Scientist: Which surface does this nanobody cover on its target, a BTB/POZ domain-containing protein from Sesamum?

The target sequence is: MQSSTESDNNTCRIELRRTGIAAGVPVQRKSSQRKVEKHVYSLSIAADKYEIPFLQKFCEHHMLGSLNSSNALDVLEISDTCSNQSLKETALNFIVRNMEDIVFSARFDAFALKNPHLTVQITRASFMDIRNRRAGV

The starting nanobody is: QVQLVESGGGLVQAGGSLRLSCAASGYIESIIAMGWYRQAPGKERELVAGIILIYDELYYADSVKGRFTISRDNAKNTVYLQMNSLKPEDTAVYYCAALPDDPSPKLYWGQGTQVTVSS

Co-folded model of the target and the binder:
């Protein structure tokens, strides 16, 4: 709503990297946090369906903070289902930068059968990345 | 299954205060978010305030910001809505809602509690 996040003035990116998902340190109520992480995709769909803005933002923040090669296709799929263009672009960029790990996985075969339009988007994004690197050399 | 019971509604003069309570019971360990909705006669139900319980992230509708405060007591599995500076347009049935984080999330609703603000 009011984008008070700009008024925070701190380097939130630096703080997020320091707390790092790789460190696993922020988890204090592990069973509750595992439940949230286990169902975040279903919650994101529910938050979109019931138009619950603070839950939509929470789910988006969680998916952005936990993005990795094993979940990037799921995040892309959720971003499309929820019509979240910012999340979609972030997921696409991540997939392109980690292409070998992701597209040679068995998960990708199932993903491509279910989501031919997103597979087209991944293909186009990877080609544009190759062209951009050629141009910048 | 989750059961929600609201209390604390009633009749109050404009400018007054009320505190609503919502007690949750049943399979409450899976609840990720709770909120207060209201429905005035002839209007659709609208979200008034919400909380993501694990992170204490709060939401308020613009019409109630600065006047209403959502809070919780985890020891009693209860969420509150403190309503200050009440106006006649706040007159509505207030409903508590809860969202579990299970694989097929579904909103659970309480029975509602009437709030009437007289001028």
């Amino acid at each position: 709503m009011q984008s008070s996040t700009e008024s925070d003035n701190n380097t939130c990116r630096i703080e997020l990297r320091r707390t790092g998902i790789a460190a696993g340190v922020p988890v204090q109520r592990k069973s509750s946090q595992r439940k949230v992480e286990k169902h975040v995709y279903s919650l994101s769909i529910a938050a979109d369906k019931y138009e619950i803005p603070f839950l939509q933002k929470f789910c988006e923040h969680h998916m952005l903070g936990s993005l990795n090669s094993s979940n990037a296709l799921d995040v892309l799929e959720i971003s499309d289902t929820c019509s979240n263009q910012s999340l979609k672009e972030t997921a696409l960029n991540f997939i392109v930068r980690n292409m070998e790990d992701i597209v040679f996985s068995a998960r990708f075969d199932a993903f491509a059968l279910k989501n031919p339009h997103l597979t087209v988007q991944i293909t186009r994004a990877s080609f544009m990345d190759i062209r951009n690197r050629r141009a910048g050399v | 299954q989750v059961q929600l019971v609201e209390s604390g509604g009633g009749l109050v003069q404009a400018g007054g205060s009320l505190r609503l309570s919502c007690a949750a019971s049943g399979y409450i360990e899976s609840i990720i978010a709770m909120g207060w909705y209201r429905q005035a006669p002839g209007k659709e139900r609208e979200l008034v305030a919400g909380i993501i319980l694990i992170y204490d992230e709060l939401y308020y509708a613009d019409s109630v910001k600065g006047r209403f405060t959502i809070s919780r007591d985890n020891a009693k599995n209860t969420v509150y809505l403190q309503m200050n500076s009440l106006k006649p347009e706040d007159t509505a049935v207030y409903y508590c809602a809860a969202l579990p984080d299970d694989p097929s999330p579904k909103l659970y609703w309480g029975q509602g509690t009437q709030v009437t603000v007289s001028s």

Colleague: It covers a largely hydrophobic, helical surface. Its CDR2 loop lies against target Val36, Phe54, Leu55 and Phe58, CDR1 meets Leu43, and CDR3 reaches His39, Ala46 and Tyr50. Numbering runs sequentially along each chain, without an antibody scheme. All structures and outcomes here are computed, and none is measured.

Scientist: What comes of Ser30→Arg + Ile54→Val + Leu99→Phe + Asp102→Pro, spread across the binder's three loops?

Colleague: The set is computed to be unfavorable. Beforehand, binder Ile54 rests on target Val36 and Leu99 on target Ala46, while Asp102 grazes target Ser42 and Ser30 has no lasting partner. The variant cannot be placed reliably, so contacts don't reveal which edit hurts.

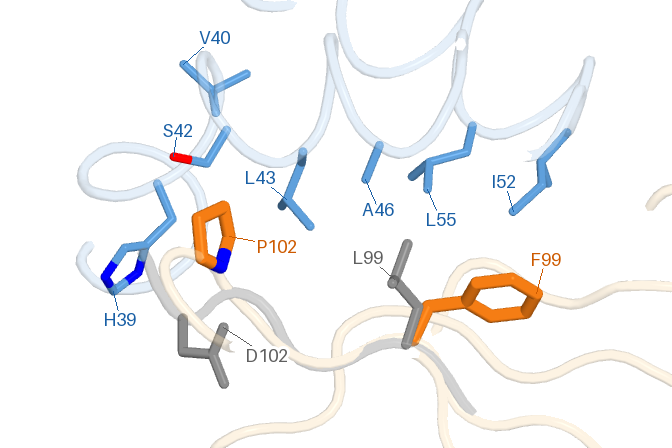
Leu99→Phe + Asp102→Pro are overlaid on the earlier pose near target Ser42, Leu43 and Ala46, with old side chains gray, new ones orange and target residues blue. Each close-up shows one of several predicted models, with close polar atoms joined by dashes; some don't hold up in repeat predictions, and the text doesn't count them.

Scientist: And Tyr55→Trp, in CDR2?

Colleague: It is computed to be neutral. The tyrosine lies against target Phe58, and in a shifted pose the larger indole also reaches Val36, Val40 and His62. Touching more surface brings no predicted gain, so tyrosine stays.

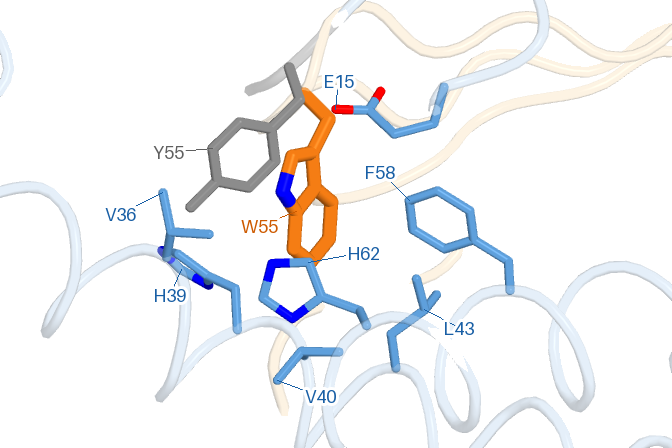
Tyr55→Trp is shown in the new pose with target Val36, Val40, Phe58 and His62.

Scientist: What about Met34→Tyr, in CDR1?

Colleague: This too is computed to be neutral. Neither side chain holds a contact with the target. The binder shifts and its Tyr55 meets target Leu43, but the edit is not kept.

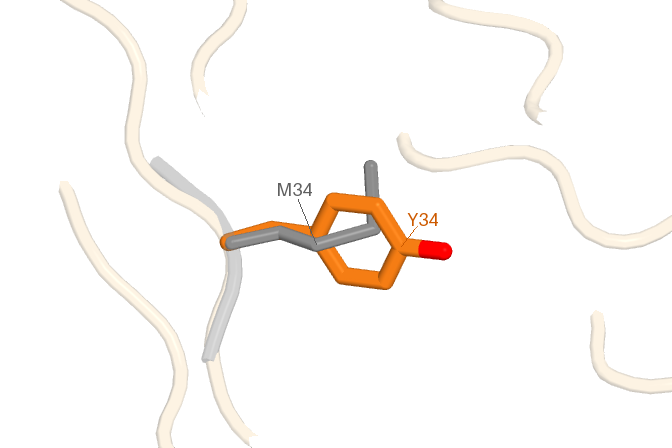
Met34→Tyr is shown with no target residue near enough to draw.

Scientist: How does Pro105→Thr in CDR3 fare?

Colleague: The edit is computed to be favorable and enters the parent sequence, the design on which the next trial builds. Proline sits against target Ala46, whereas threonine hydrogen-bonds through its backbone to target Tyr50. In the altered pose, binder Leu99 also meets that tyrosine, Pro103 reaches target Ile45, and Asp101 trades target His39 for a backbone hydrogen bond to Ser42. Removing the proline ring frees the backbone, which may let the loop settle differently.

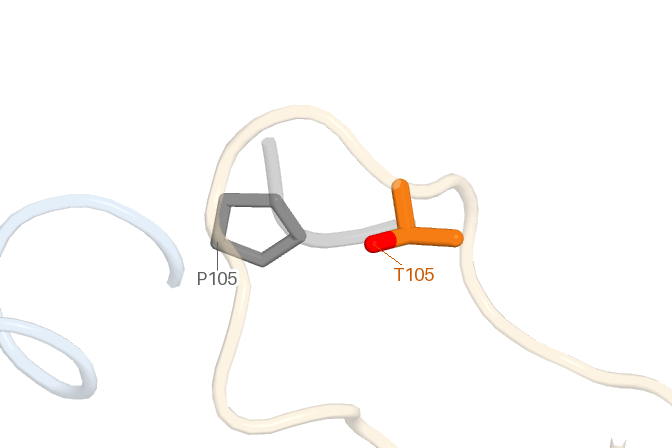
Pro105→Thr is shown in the new pose, with no target residue within drawing range.

Scientist: Suppose we take Glu57→Ile + Asp101→Leu, in CDR2 and CDR3?

Colleague: That pair is computed to be unfavorable. Binder Ile57 keeps the glutamate's contact with target Phe58 and adds Leu16. Binder Leu101 and Ile32 meet target His39, but the aspartate's hydrogen bonds to target Ser42 disappear. Their loss may outweigh the new packing, though neither edit is isolated.

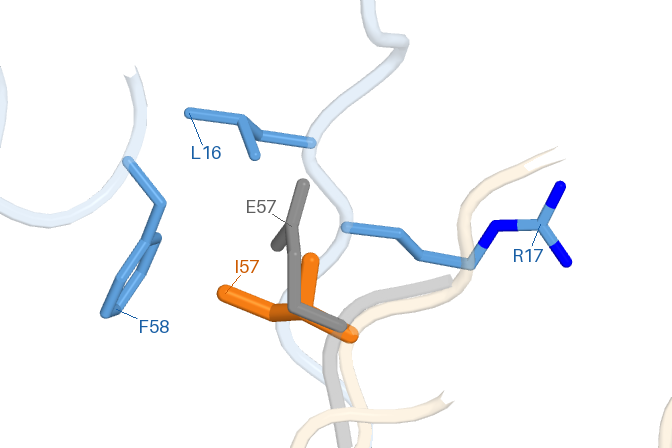
Glu57→Ile is shown beside target Leu16, Arg17 and Phe58.

Scientist: What of Ile52→Val in CDR2, combined with Asp101→Arg + Lys106→Ser in CDR3?

Colleague: Together they are computed to be unfavorable. In the parent sequence, binder Ile52 nestles among target Leu43, Phe54, Leu55 and Phe58, Asp101 bonds to target Ser42, and Lys106 skims target Tyr50. Valine might underfill that hydrophobic patch, but without a dependable pose this is conjecture.

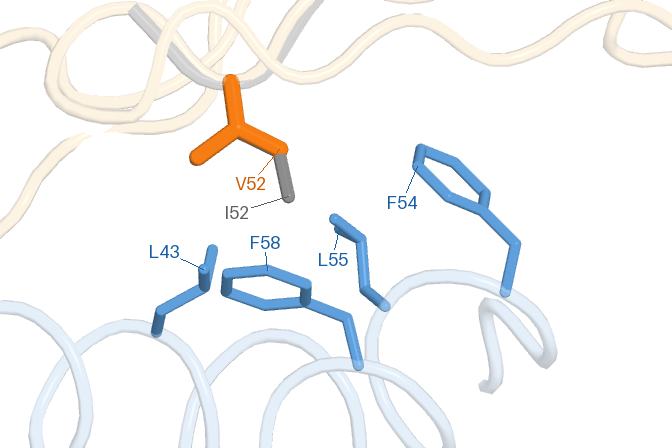
Ile52→Val is overlaid on the earlier pose among target Leu43, Phe54, Leu55 and Phe58.

Scientist: And Ile54→Glu + Asp101→Leu?

Colleague: The effect is computed to be neutral, so the parent sequence stands. Binder position 54 exchanges packing on target His39 for a salt bridge with Lys35. Position 101 loses its hydrogen bonds to target Ser42 and instead leans on His39 and Ser42. The gains and losses may cancel.

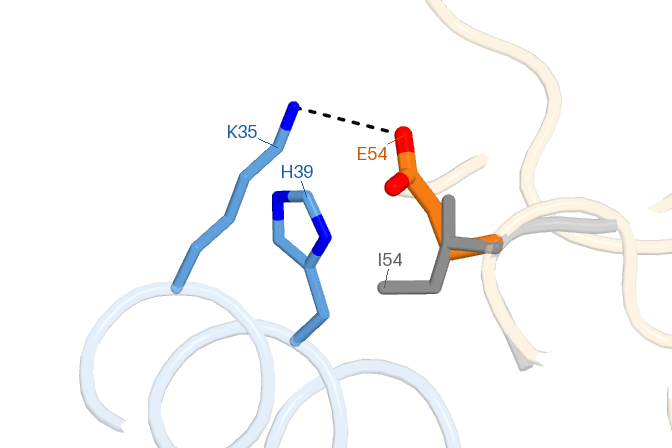
Ile54→Glu is shown with target Lys35 and His39.

Scientist: What happens with Ile54→Glu + Pro100→Ala + Asp101→Leu?

Colleague: This trial is computed to be favorable, and all three edits carry forward. Binder Glu54 leaves the isoleucine's place on target His39 to lie along Arg34 and Lys35. Its backbone hydrogen-bonds to target Arg34, and it also bonds to the backbone of Lys35 and Val36. Binder Leu101 gives up the aspartate's bonds for packing on target Lys35, His39 and Leu43. Binder Glu29 and Tyr55 gain hydrogen bonds to target Lys35 and Glu37, respectively.

Only Pro100→Ala separates this from the previous trial, so it makes the difference in this setting. Neither residue at that CDR3 position has a lasting target contact, which suggests an effect through loop shape.

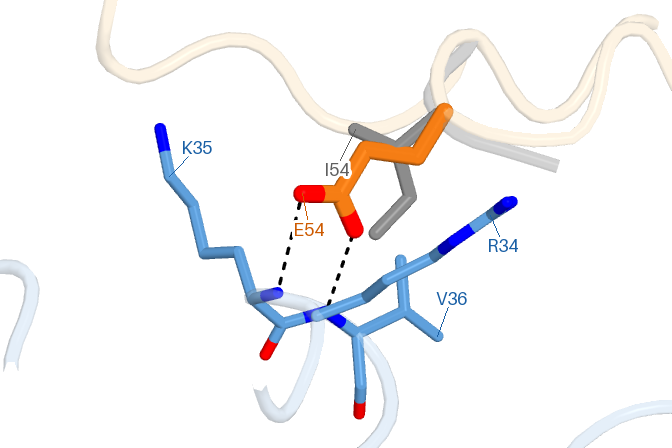
Ile54→Glu is shown with target Arg34, Lys35 and Val36.

Scientist: How about Gly50→Tyr + Tyr59→Arg, both in CDR2?

Colleague: They are computed to be strongly unfavorable. Binder Tyr50 presses on target Phe54, which glycine only brushes, while Arg59 keeps the old tyrosine's contact with that ring and adds target Glu6. The pose moves, and binder Leu101 loses target Lys35. Added bulk or charge beside the aromatic ring could be responsible.

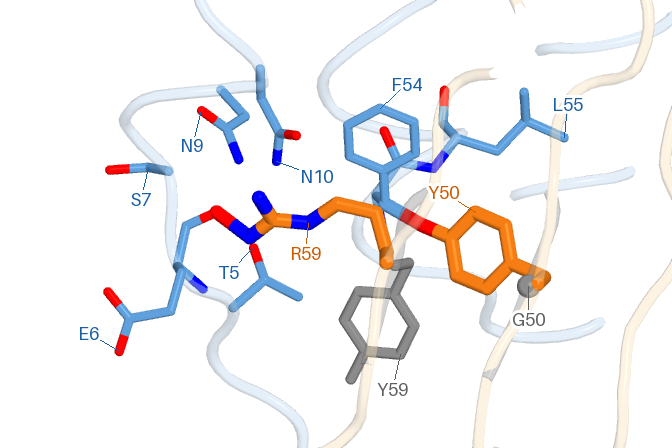
Gly50→Tyr + Tyr59→Arg are shown near target Glu6, Phe54 and Leu55.

Scientist: What follows from Glu54→Asp + Tyr59→Phe + Leu99→Ile + Leu107→Ser, across CDR2 and CDR3?

Colleague: This set is also computed to be strongly unfavorable, and no trustworthy pose emerges. Aspartate may be too short for the glutamate's bonds to the target backbone at Lys35 and Val36. Both binder leucines lie on target Tyr50, and small, polar serine would replace such packing poorly. The blame cannot be assigned to one edit.

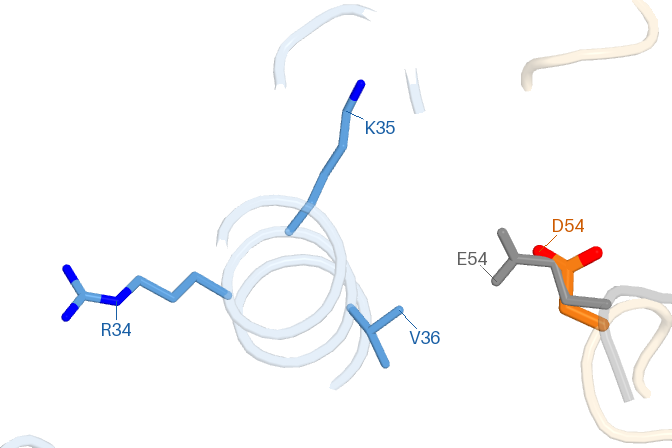
Glu54→Asp is shown beside target Arg34, Lys35 and Val36.

Scientist: And Gly50→Glu alone?

Colleague: It is computed to be unfavorable. Like glycine, the glutamate only grazes target Phe54, and it also brushes target Ile52. Meanwhile the binder's framework Leu47 loses its hold on that phenylalanine. A side chain here seems to disturb neighboring packing, and a charge is a poor match for these hydrophobic partners.

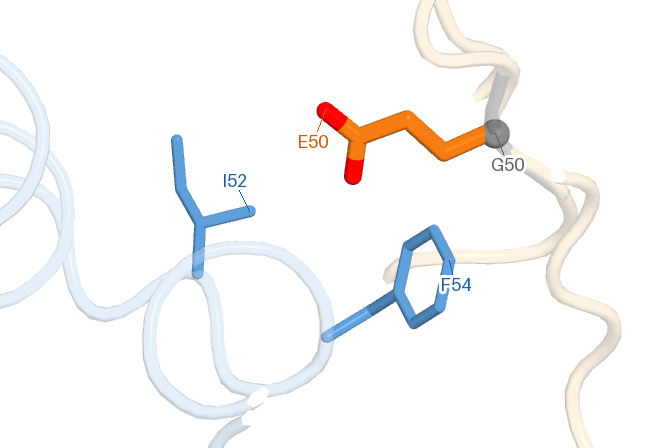
Gly50→Glu is shown with target Ile52 and Phe54.

Scientist: What does the adjacent Ile51→Tyr do?

Colleague: The change is computed to be neutral and is left behind. Isoleucine has a glancing contact with target Phe54, and tyrosine has no regular partner. As the pose shifts, binder Tyr55 gains contacts with target Val36 and His62, perhaps offsetting lost hydrogen bonds to target Arg34 and Lys35.

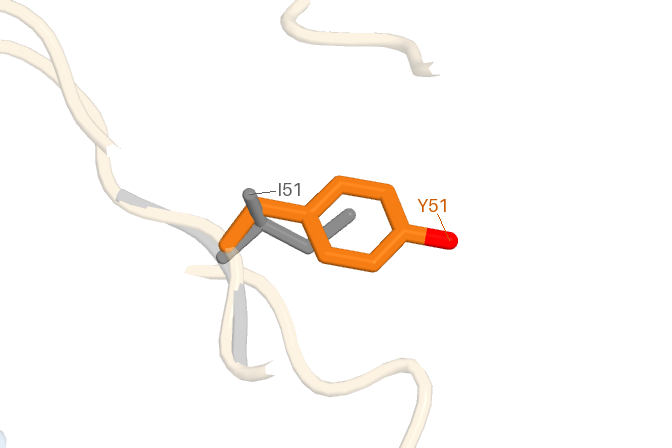
Ile51→Tyr is shown with no target residue close enough to include.

Scientist: How do Ile32→Val + Glu57→Asp + Leu99→Val + Lys106→Arg turn out, across all three loops?

Colleague: They are computed to be neutral overall and are not adopted. Binder position 32 keeps target Leu43 and swaps Lys35 for Val36, while position 99 moves from target Tyr50 to Leu55. Binder positions 57 and 106 remain marginal contacts. Each edit preserves its side chain's chemical class, which may explain the tolerance.

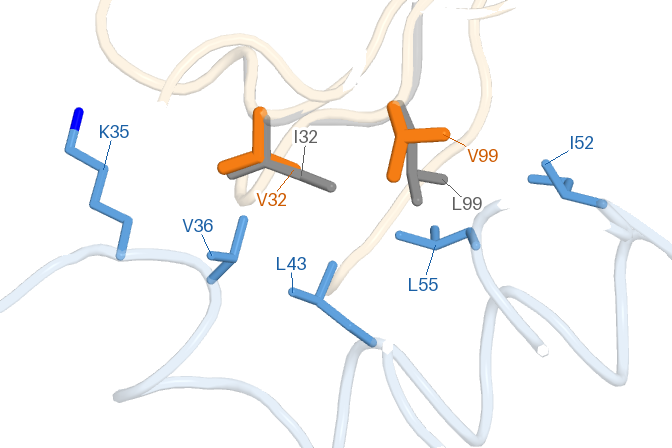
Ile32→Val + Leu99→Val are shown with target Lys35, Val36, Leu43, Ile52 and Leu55.

Scientist: And Ser30→Ala, in CDR1?

Colleague: That is computed to be neutral as well. Either residue merely skims target Lys35, so the hydroxyl appears dispensable. Serine stays.

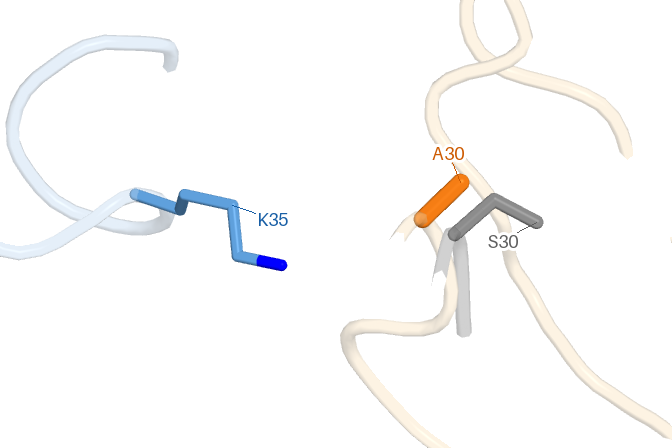
Ser30→Ala is shown beside target Lys35.

Scientist: In the same loop, what about Glu29→Asp + Ala33→Val?

Colleague: The pair is computed to be favorable and joins the parent sequence. Binder Asp29 retains the backbone hydrogen bond to target Lys35. Val33 reaches target Phe54 and Leu55, where alanine has no stable contact. That hydrophobic packing plausibly outweighs contacts lost elsewhere with target Arg34 and Lys35, although no variant separates the two edits.

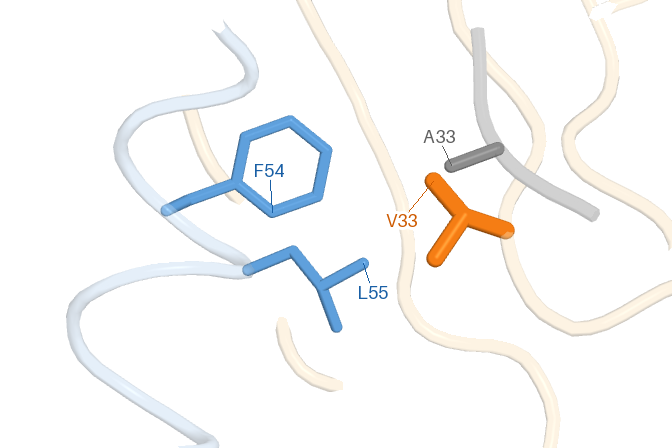
Ala33→Val is shown with target Phe54 and Leu55.

Scientist: What is the effect of Ile52→Leu in CDR2?

Colleague: It is computed to be neutral, leaving the parent sequence unchanged. Leucine keeps target Phe54 and Phe58 but lets go of Leu55. In the shifted pose, binder Thr105 gains a hydrogen bond to target Ser42 while binder Glu57 loses target Phe58, part of an apparently even exchange.

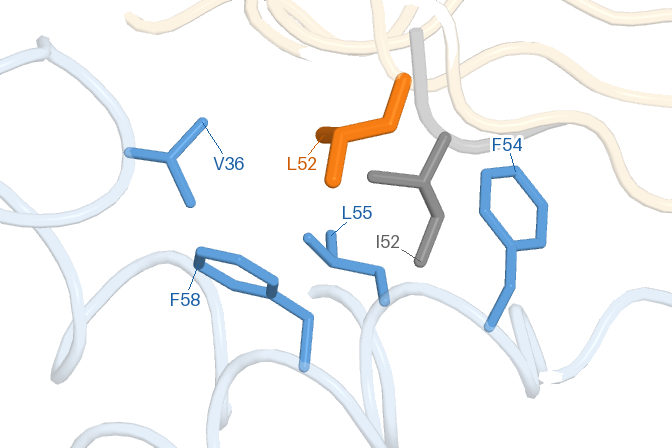
Ile52→Leu is shown among target Val36, Phe54, Leu55 and Phe58.

Scientist: And Ile52→Leu + Glu57→Ile + Leu58→Ile + Thr105→Pro, in CDR2 and CDR3?

Colleague: This combination is computed to be favorable and becomes the parent sequence. Binder Leu52 holds target Phe54, Leu55 and Phe58, as isoleucine does. Ile57 replaces a charged side chain against target Phe58 with a nonpolar one, and binder position 58 still has no consistent contact. Pro105 spreads over target Ser42, Leu43 and Ala46, where threonine meets only Ala46. Binder Leu47 gains target Pro53, and Glu54 recovers its bond to target Arg34.

Better hydrophobic matching is a reasonable inference, but no single edit earns the credit. Threonine's earlier bond to target Tyr50 is already absent before this trial, which may be why proline can return.

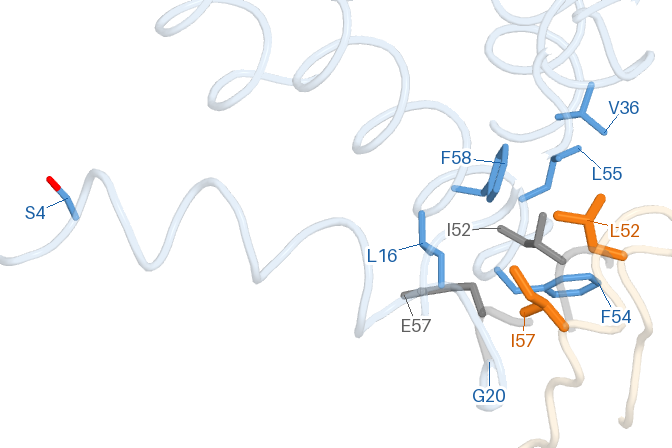
Ile52→Leu + Glu57→Ile are shown near target Leu16, Phe54, Leu55 and Phe58.

Scientist: How does Gly50→Thr fare?

Colleague: It is computed to be unfavorable, so glycine remains. Threonine makes no more than glycine's faint contact with target Phe54. The pose shifts, binder Leu47 loses target Pro53 and Phe54, and binder Tyr59 also loses that proline. Since an uncharged replacement hurts too, limited room seems the likeliest common problem at this position.

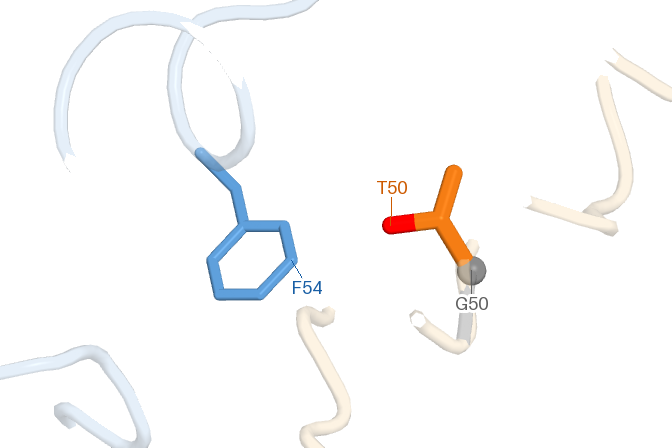
Gly50→Thr is shown beside target Phe54.

Scientist: Which design comes out best overall?

Colleague: The one made by Ile52→Leu + Glu57→Ile + Leu58→Ile + Thr105→Pro, whose predicted binding is far better than the start's, with a confidently modelled interface. Its net edits are Glu29→Asp + Ala33→Val + Ile52→Leu + Ile54→Glu + Glu57→Ile + Leu58→Ile + Pro100→Ala + Asp101→Leu.

Its sequence is: QVQLVESGGGLVQAGGSLRLSCAASGYIDSIIVMGWYRQAPGKERELVAGILLEYDIIYYADSVKGRFTISRDNAKNTVYLQMNSLKPEDTAVYYCAALALDPSPKLYWGQGTQVTVSS

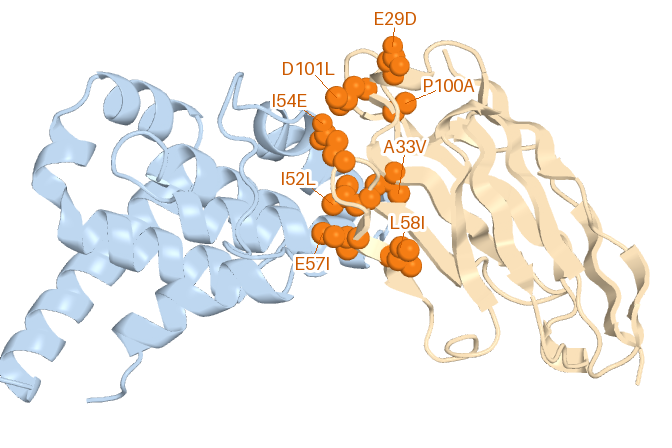
The final complex is shown with the target pale blue, the binder pale orange and side chains that differ from the start as orange spheres.

Scientist: So what does this target want from a binder?

Colleague: The predictions favor hydrophobic coverage with a hydrogen-bonded edge. Binder Val33, Leu47, Leu52, Ile57 and Tyr59 supply aliphatic or aromatic surface for the target patch of Pro53, Phe54, Leu55 and Phe58, and isoleucine serves about as well at binder position 52. Nonpolar binder Ile32, Leu101 and Pro105 gather around target Leu43, while binder Leu99 and Leu107 cover target Tyr50.

At the edge, the predictions favor binder Glu54 bonding to the target backbone at Lys35 and Val36, in company with binder Ala100 and Leu101. Binder Tyr55 bonds to target Glu37, and the backbone of binder Asp29 to target Lys35.

They disfavor replacing binder Gly50, and they warn against combinations that put bulk and charge beside target Phe54, or that shorten binder Glu54 while stripping the leucines from target Tyr50. Extra contacts alone do not ensure a predicted gain, and the preferred residue at a position such as binder 105 appears to depend on the rest of the interface.